# Designing a nanobody against a ToxN/AbiQ family toxin

The target is a ToxN/AbiQ family toxin from a Fusobacterium type III toxin-antitoxin system, or possibly one domain of it.

Target sequence: MKFCFLTDKFFDLYKECEEIEKKNNRPYATVCLLKYNNFYFAIPIRHNIKHQYAIFTDKEKTKGLDLSKTLIIKDLNFVVQNRTAFISQNEYSQLIQKETFIISKLNSYIKKYIKALKHQNIKKNYLLCSMSCLKYFHKELNIE

Starting nanobody: EVQLVESGGGLVQAGGSLRLSCVASGITFSIDNAAWYRQPPGNERDWVATIYGSATLYADSVKGRFTVSRDNAKNTLYLQMNSLEPEDTATYYCWDAKNWIWGQGTLVTVSS

A model of the two together, with the target as the first chain:
Amino acid sequence: MKFCFLTDKFFDLYKECEEIEKKNNRPYATVCLLKYNNFYFAIPIRHNIKHQYAIFTDKEKTKGLDLSKTLIIKDLNFVVQNRTAFISQNEYSQLIQKETFIISKLNSYIKKYIKALKHQNIKKNYLLCSMSCLKYFHKELNIE
Amino acid sequence: EVQLVESGGGLVQAGGSLRLSCVASGITFSIDNAAWYRQPPGNERDWVATIYGSATLYADSVKGRFTVSRDNAKNTLYLQMNSLEPEDTATYYCWDAKNWIWGQGTLVTVSS
Repeated sequence: MKFCFLTDKFFDLYKECEEIEKKNNRPYATVCLLKYNNFYFAIPIRHNIKHQYAIFTDKEKTKGLDLSKTLIIKDLNFVVQNRTAFISQNEYSQLIQKETFIISKLNSYIKKYIKALKHQNIKKNYLLCSMSCLKYFHKELNIE
Repeated sequence: EVQLVESGGGLVQAGGSLRLSCVASGITFSIDNAAWYRQPPGNERDWVATIYGSATLYADSVKGRFTVSRDNAKNTLYLQMNSLEPEDTATYYCWDAKNWIWGQGTLVTVSS
């Protein structure tokens, strides 16, 4: 598990993907990069989270790892190699020893997403699917 | 207001095939997020298949036998049902997420 930036090349590939957050004049947010099931999962650290699908690092539950913005990459060429990602000492200390817990929460979120795809006539499930970046990675998730 | 109308149901012998259609009328809809459900006699409505963007998903009981597809030019969702079994007997409903509506259903009866 490491904290890094993804390259502009990655975001150019997904430039039409509305739910994939982009920031003018700077790289995309710092991501927690995890190797799991032969893929690299990138979970961004965000500071304005307004939903429950996250691993929070603050008391107010507005900051942390946003599971709804999870990205999947096939190739470490999409990871910035020559620059250290920015992460606060507080966030780092809360997350660095929790890889197993983070993977468990990520897996639970992916399972909820796949179940929700099957039952979108329920409003909660529809909203979960519509907000999730996982909709752009169905091939990587083996969702045909 | 958009209405969904299913058609193509009927009586078929086991091992046979049917193609269901779901046509939207009234306001044009884009079939980017739609599903088929079925309600066996005396039972609850069960999920059958979903189309979501380019992805398709199927219930285990129908995978490999049923295919969901769309024709956006005709404003139509399809369900191709092959190798039909008596357990597939149900009223089949289409559902559209964009307009949050159900069709009226079409009855499929599979005889042994």

The site combines helical target residues, including L117, K118, K123, Y126, C129, K135 and H138, with loop residues Q120, N121, I122, I143 and E144. Numbering is sequential along each chain, rather than by an antibody scheme.

All structures and effects here come from computation, not experiment. Every substitution is in the nanobody, and each mutant is compared with its parent, the best design so far.

## 1. A97F and W100R

For A97F with W100R, the model expects binding to fall sharply. In the parent's CDR3, A97 rests against target Y126, while W100 covers target N121, I122, K123 and Y126. The mutant has no reliable pose. Phenylalanine may crowd Y126, or arginine may replace the broad indole ring poorly.

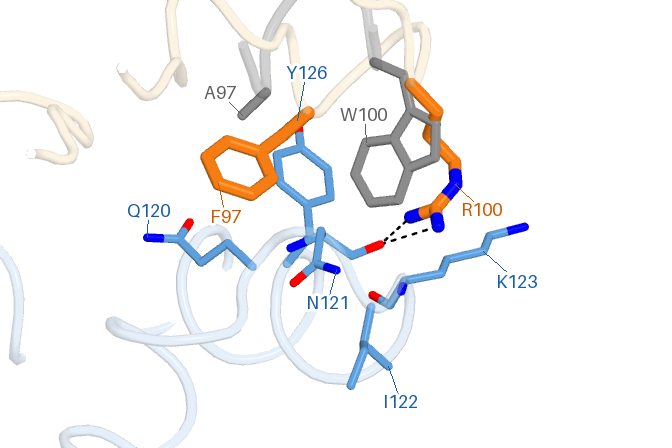
W100R and A97F near target N121, I122, K123 and Y126, with old side chains gray, new ones orange and target residues blue. The close-ups each come from a single predicted structure, whose polar contacts are dashed; only those that persist from model to model count as bonds in the text.

## 2. F29L, Y52F and A55K

Under F29L, Y52F and A55K, the interface is predicted to weaken. F29 in CDR1 has no stable contact. In CDR2, Y52 meets target L117, Q120 and H138 and hydrogen-bonds to the C129 backbone, while A55 touches target H138 and I143. The mutant cannot be placed confidently, leaving the cause open.

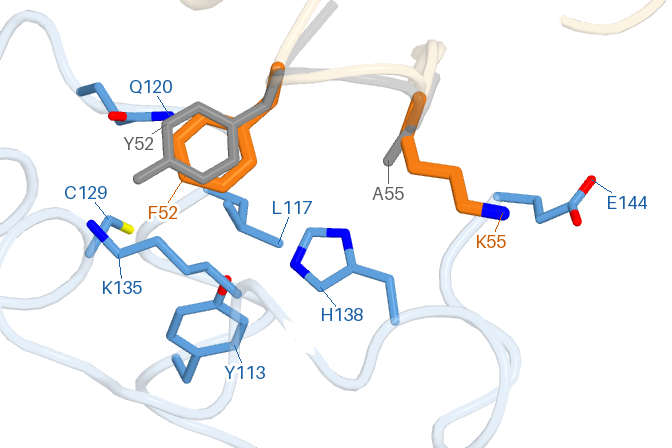
Y52F and A55K near target L117, C129, K135 and H138.

## 3. T50Q and Y52F

With T50Q and Y52F, the predicted binding outlook is positive. CDR2 position 50 only grazes the target before and after. F52 gives up tyrosine's hydrogen bond but packs against target C129 and K135 as well as L117, Q120 and H138, suggesting that a nonpolar ring suits this patch.

The pair prevails despite losing W47's hydrogen bond and L57's packing with target K118, and A55's packing with target H138. This mutant becomes the parent.

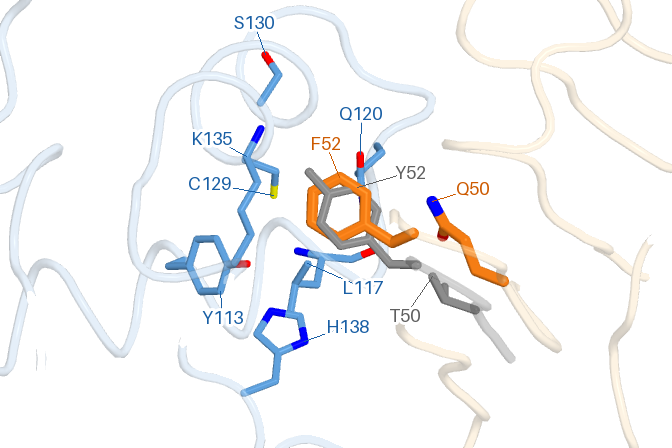
Y52F and T50Q near target L117, Q120, C129, K135 and H138.

## 4. F52V and T56R

F52V with T56R makes predicted binding deteriorate greatly, and no dependable pose emerges. Valine is probably too short to span F52's patch from target L117 to H138. Arginine could also contribute, although the CDR2 threonine it replaces only brushes target E144.

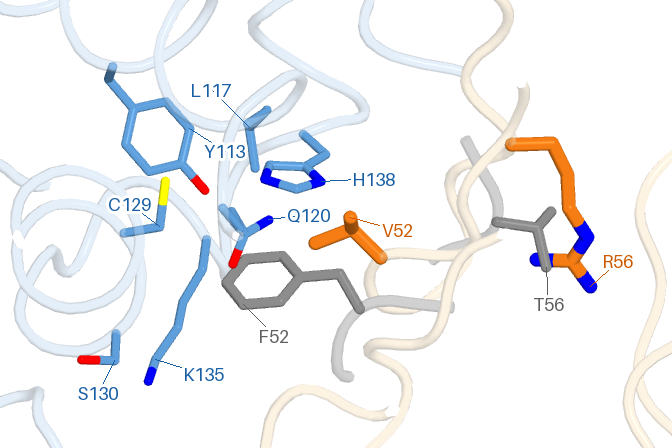
F52V and T56R, with target L117, C129, K135 and H138.

## 5. N33D, F52P and W100R

For N33D, F52P and W100R, the model expects binding to drop steeply. CDR1's N33 hydrogen-bonds to target Q120, and aspartate lacks its donor group. The other substitutions remove two well-packed aromatic rings. With the pose uncertain, any of the three could be responsible.

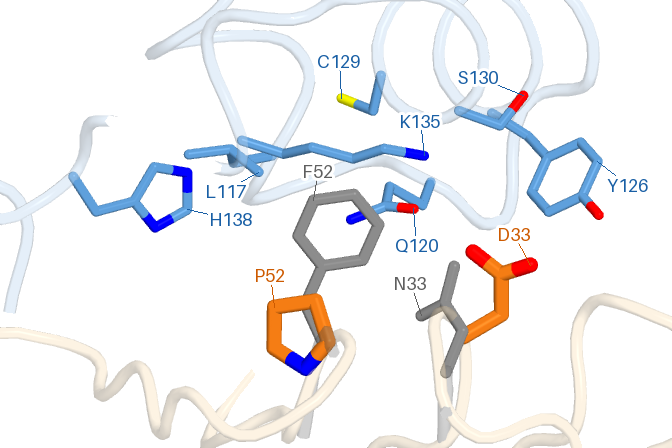
F52P and N33D, laid onto the parent's pose, near target L117, Q120 and C129.

## 6. F52H, T56I and W100R

Under F52H, T56I and W100R, the modelled interface becomes much weaker and its geometry unreliable. Histidine offers a smaller, more polar ring beside target L117 and C129, and isoleucine removes a hydroxyl near target E144. W100R recurs, making it a suspect, though never in isolation.

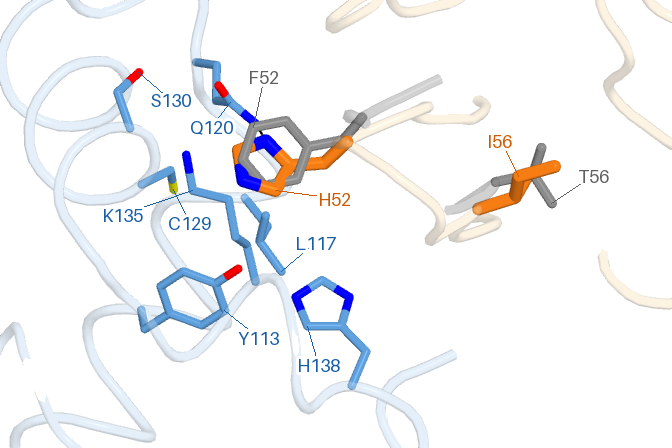
F52H and T56I, with target L117, C129, K135 and H138.

## 7. Q50R, T56Y and W95K

The computed outlook for Q50R, T56Y and W95K is strongly negative. Q50 and T56 make only glancing contacts, but W95 in CDR3 lies against target Q120 and N121. No convincing pose is found. Plausibly, lysine cannot supply that flat surface, or the larger CDR2 residues do not fit.

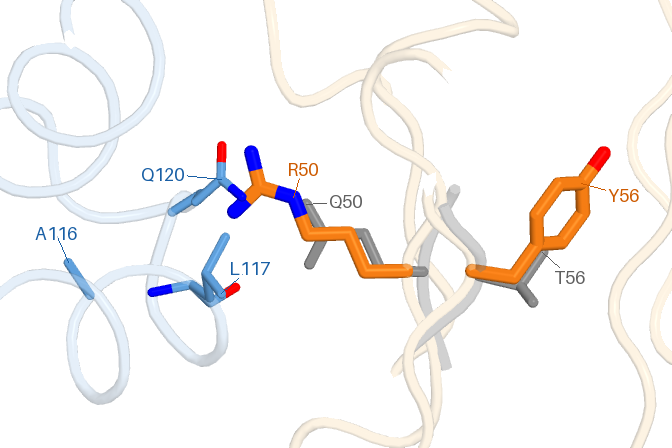
Q50R and T56Y, laid onto the parent's pose, with target A116, L117 and Q120.

## 8. Q50N and A97L

Q50N with A97L leaves predicted binding far below the parent's, without a trustworthy pose. Asparagine shortens a side chain that hardly reaches target L117 and Q120. Leucine seems the likelier problem, since alanine already touches target Y126 and extra bulk may push the partners apart.

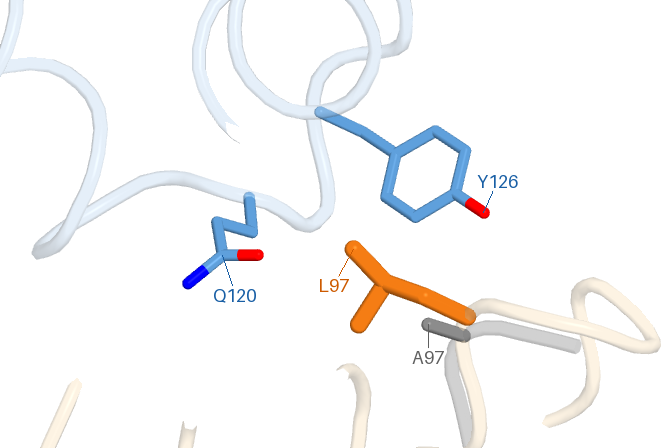
A97L near target Q120 and Y126.

## 9. G53S, A55K and Y58R

For the CDR2 substitutions G53S, A55K and Y58R, the model expects binding to rise. Serine packs against target K135, where glycine had no lasting contact. Whereas A55 only skimmed target H138, the longer K55 lies against it and hydrogen-bonds to the K135 backbone. Position 58 remains marginal to target E144.

The added contacts plausibly explain the gain, and all three substitutions enter the parent. A55K also appeared in mutant 2, so its effect may depend on its companions.

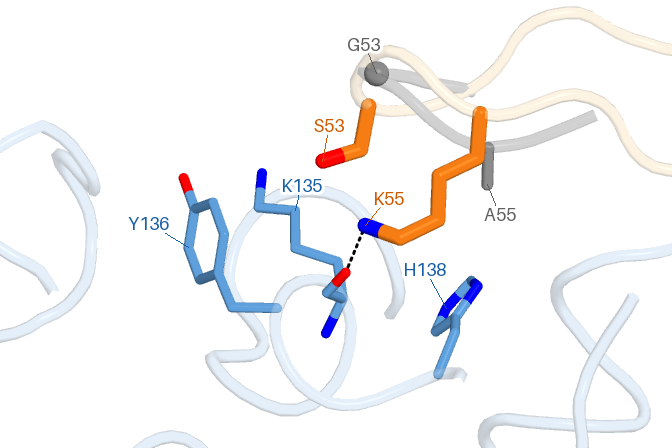
A55K and G53S near target K135, Y136 and H138.

## 10. W95Q and A97I

Under W95Q and A97I, the interface is expected to weaken greatly, and the pose is unresolved. Glutamine removes the ring against target Q120 and N121, while isoleucine adds branching beside target Y126. Both echo earlier CDR3 losses, but their effects cannot be separated.

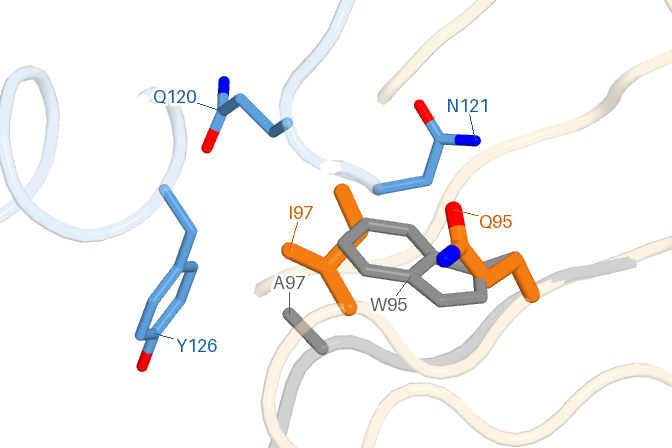
A97I and W95Q, laid onto the parent's pose, near target Q120, N121 and Y126.

## 11. N33S and K55A

With N33S and K55A, the predicted outlook is heavily negative. S33 loses the hydrogen bond to target Q120, merely brushing it and Y126. A55 loses the bond to the target K135 backbone and scarcely reaches H138. Both replacements appear too short to maintain these polar links.

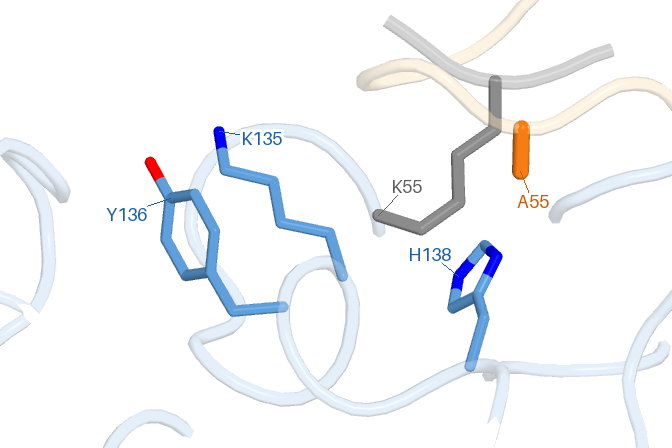
K55A near target K135, Y136 and H138.

## 12. Q50T, S53L and K55A

Q50T, S53L and K55A together reduce predicted binding. T50 gains a hydrogen bond to the target L117 backbone, L53 still meets target K135, and A55 packs against target H138 and I143. Nanobody L57 adds contacts with target K118 and I143.

These gains apparently fail to offset the losses: K55's hydrogen bond, F52's contact with target Q120, and framework K63's packing and salt bridge with target E144.

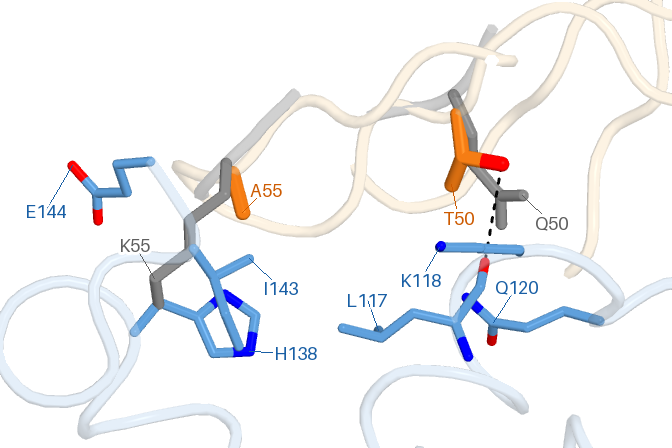
K55A and Q50T, with the parent laid onto the new pose, near target L117, H138 and I143.

## 13. I31S, Q50S and S54G

For I31S, Q50S and S54G, the model expects binding to hold. Positions 31 in CDR1 and 54 in CDR2 have no persistent contact in either design. Serine at 50 gives up only faint contacts with target L117 and Q120, so glutamine seems dispensable. The parent stays.

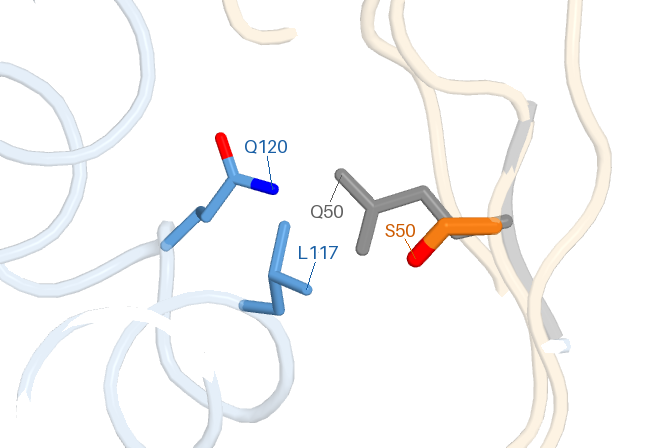
Q50S, with target L117 and Q120.

## 14. F29L and S54G

Under F29L and S54G, the modelled interface is about as strong as before. Neither position engages the target consistently, before or after. This tolerance suggests that F29L alone does not explain mutant 2.

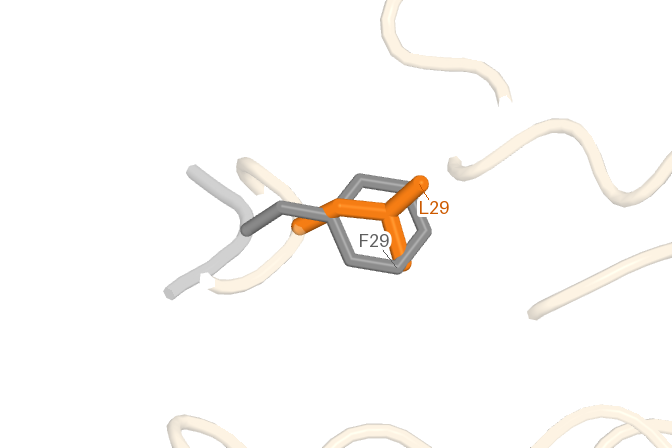
F29L, with no target residue close enough to draw.

## 15. F52E and L57H

The computed outlook for F52E with L57H is very poor, with no credible pose. F52 and its CDR2 neighbor L57 both pack against target L117, and L57 also touches target E144. Placing a charge and a polar ring beside that leucine probably disrupts the nonpolar packing.

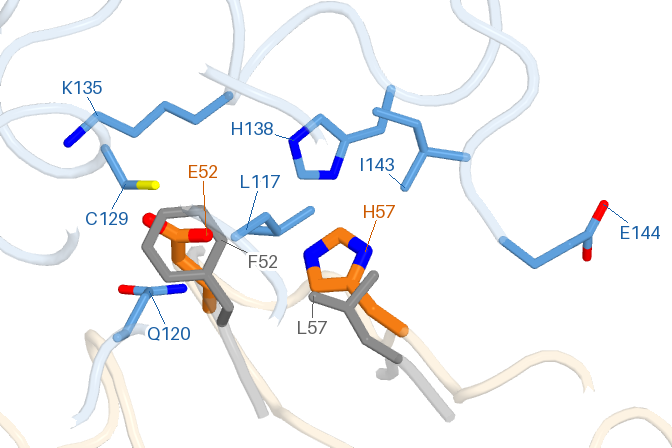
F52E and L57H near target L117, C129, H138 and E144.

## 16. I31S and S54G

I31S with S54G keeps predicted binding roughly level with the parent's. Both side chains shrink, but neither had a regular target partner and neither gains one, consistent with mutant 13.

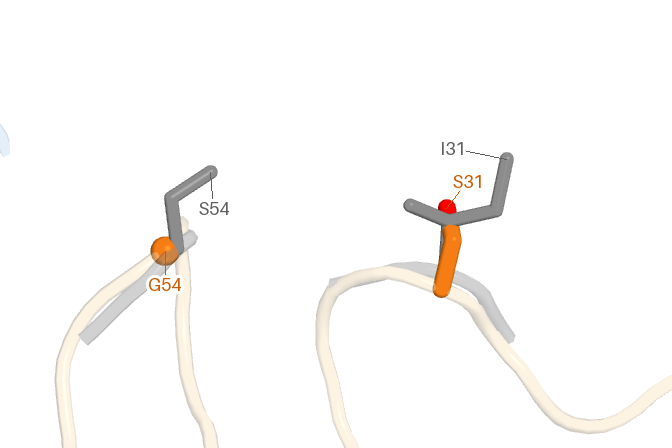
I31S and S54G, with no target residue near enough to show.

## 17. T56D and W100Y

For T56D with W100Y, the model expects binding to fall substantially. Y100 retains target K123 and Y126 but loses N121 and I122, suggesting that a single ring covers too little. D56 only grazes target E144, as threonine did, though repulsion between the two acids could contribute.

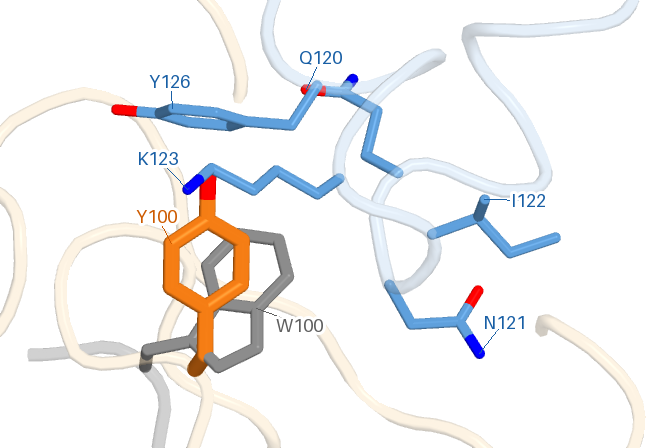
W100Y near target N121, I122, K123 and Y126.

## 18. F29L, Q50S and S54G

Under F29L, Q50S and S54G, the predicted interface is neither appreciably stronger nor weaker. None of the new side chains holds a target contact. Nanobody K63 loses its salt bridge with target E144, so that link appears nonessential. The parent is retained.

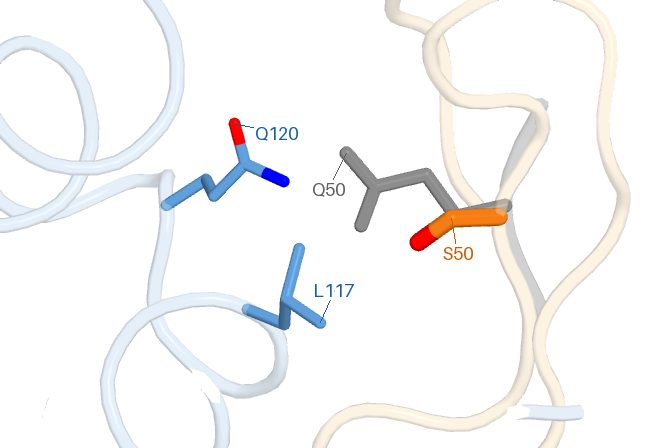
Q50S, shown with target L117 and Q120.

## What this target wants

The best design is mutant 9, carrying T50Q, Y52F, G53S, A55K and Y58R. Its predicted binding is far better than the start's, with moderate confidence in the interface.

Final nanobody: EVQLVESGGGLVQAGGSLRLSCVASGITFSIDNAAWYRQPPGNERDWVAQIFSSKTLRADSVKGRFTVSRDNAKNTLYLQMNSLEPEDTATYYCWDAKNWIWGQGTLVTVSS

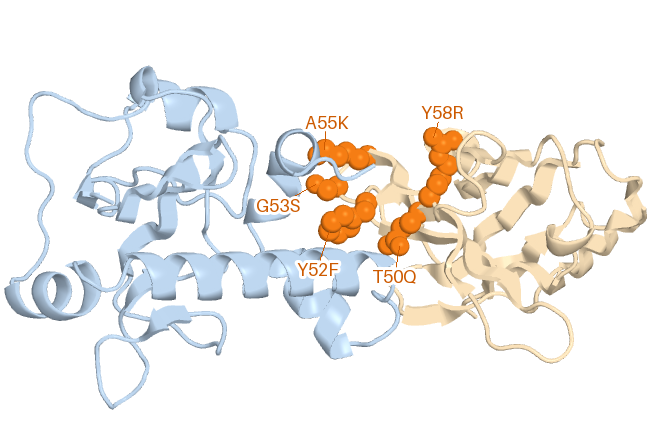
The final complex, with the target pale blue, the nanobody pale orange and side chains that differ from the start as orange spheres.

The predictions favor two packed regions. In CDR2, phenylalanine at 52 spans target L117, Q120, C129, K135 and H138, with nonpolar L57 alongside. In CDR3, tryptophans at 95 and 100 cover target Q120 to K123 and Y126, with a small alanine at 97. Unchanged framework residues add support: Y37 and W102 at target N121, and W47 at target K118.

They also favor polar side chains with enough reach: asparagine at 33 for target Q120, and lysine at 55 for the target K135 backbone, with S53 packing nearby. Positions 29, 31 and 54 tolerate the substitutions tried, as position 50 does serine.

Since every mutant combines substitutions, individual preferences remain inferences. The predictions argue against small or polar replacements at 52, losing either CDR3 tryptophan, enlarging 97, and shortening the hydrogen-bonding side chains at 33 and 55.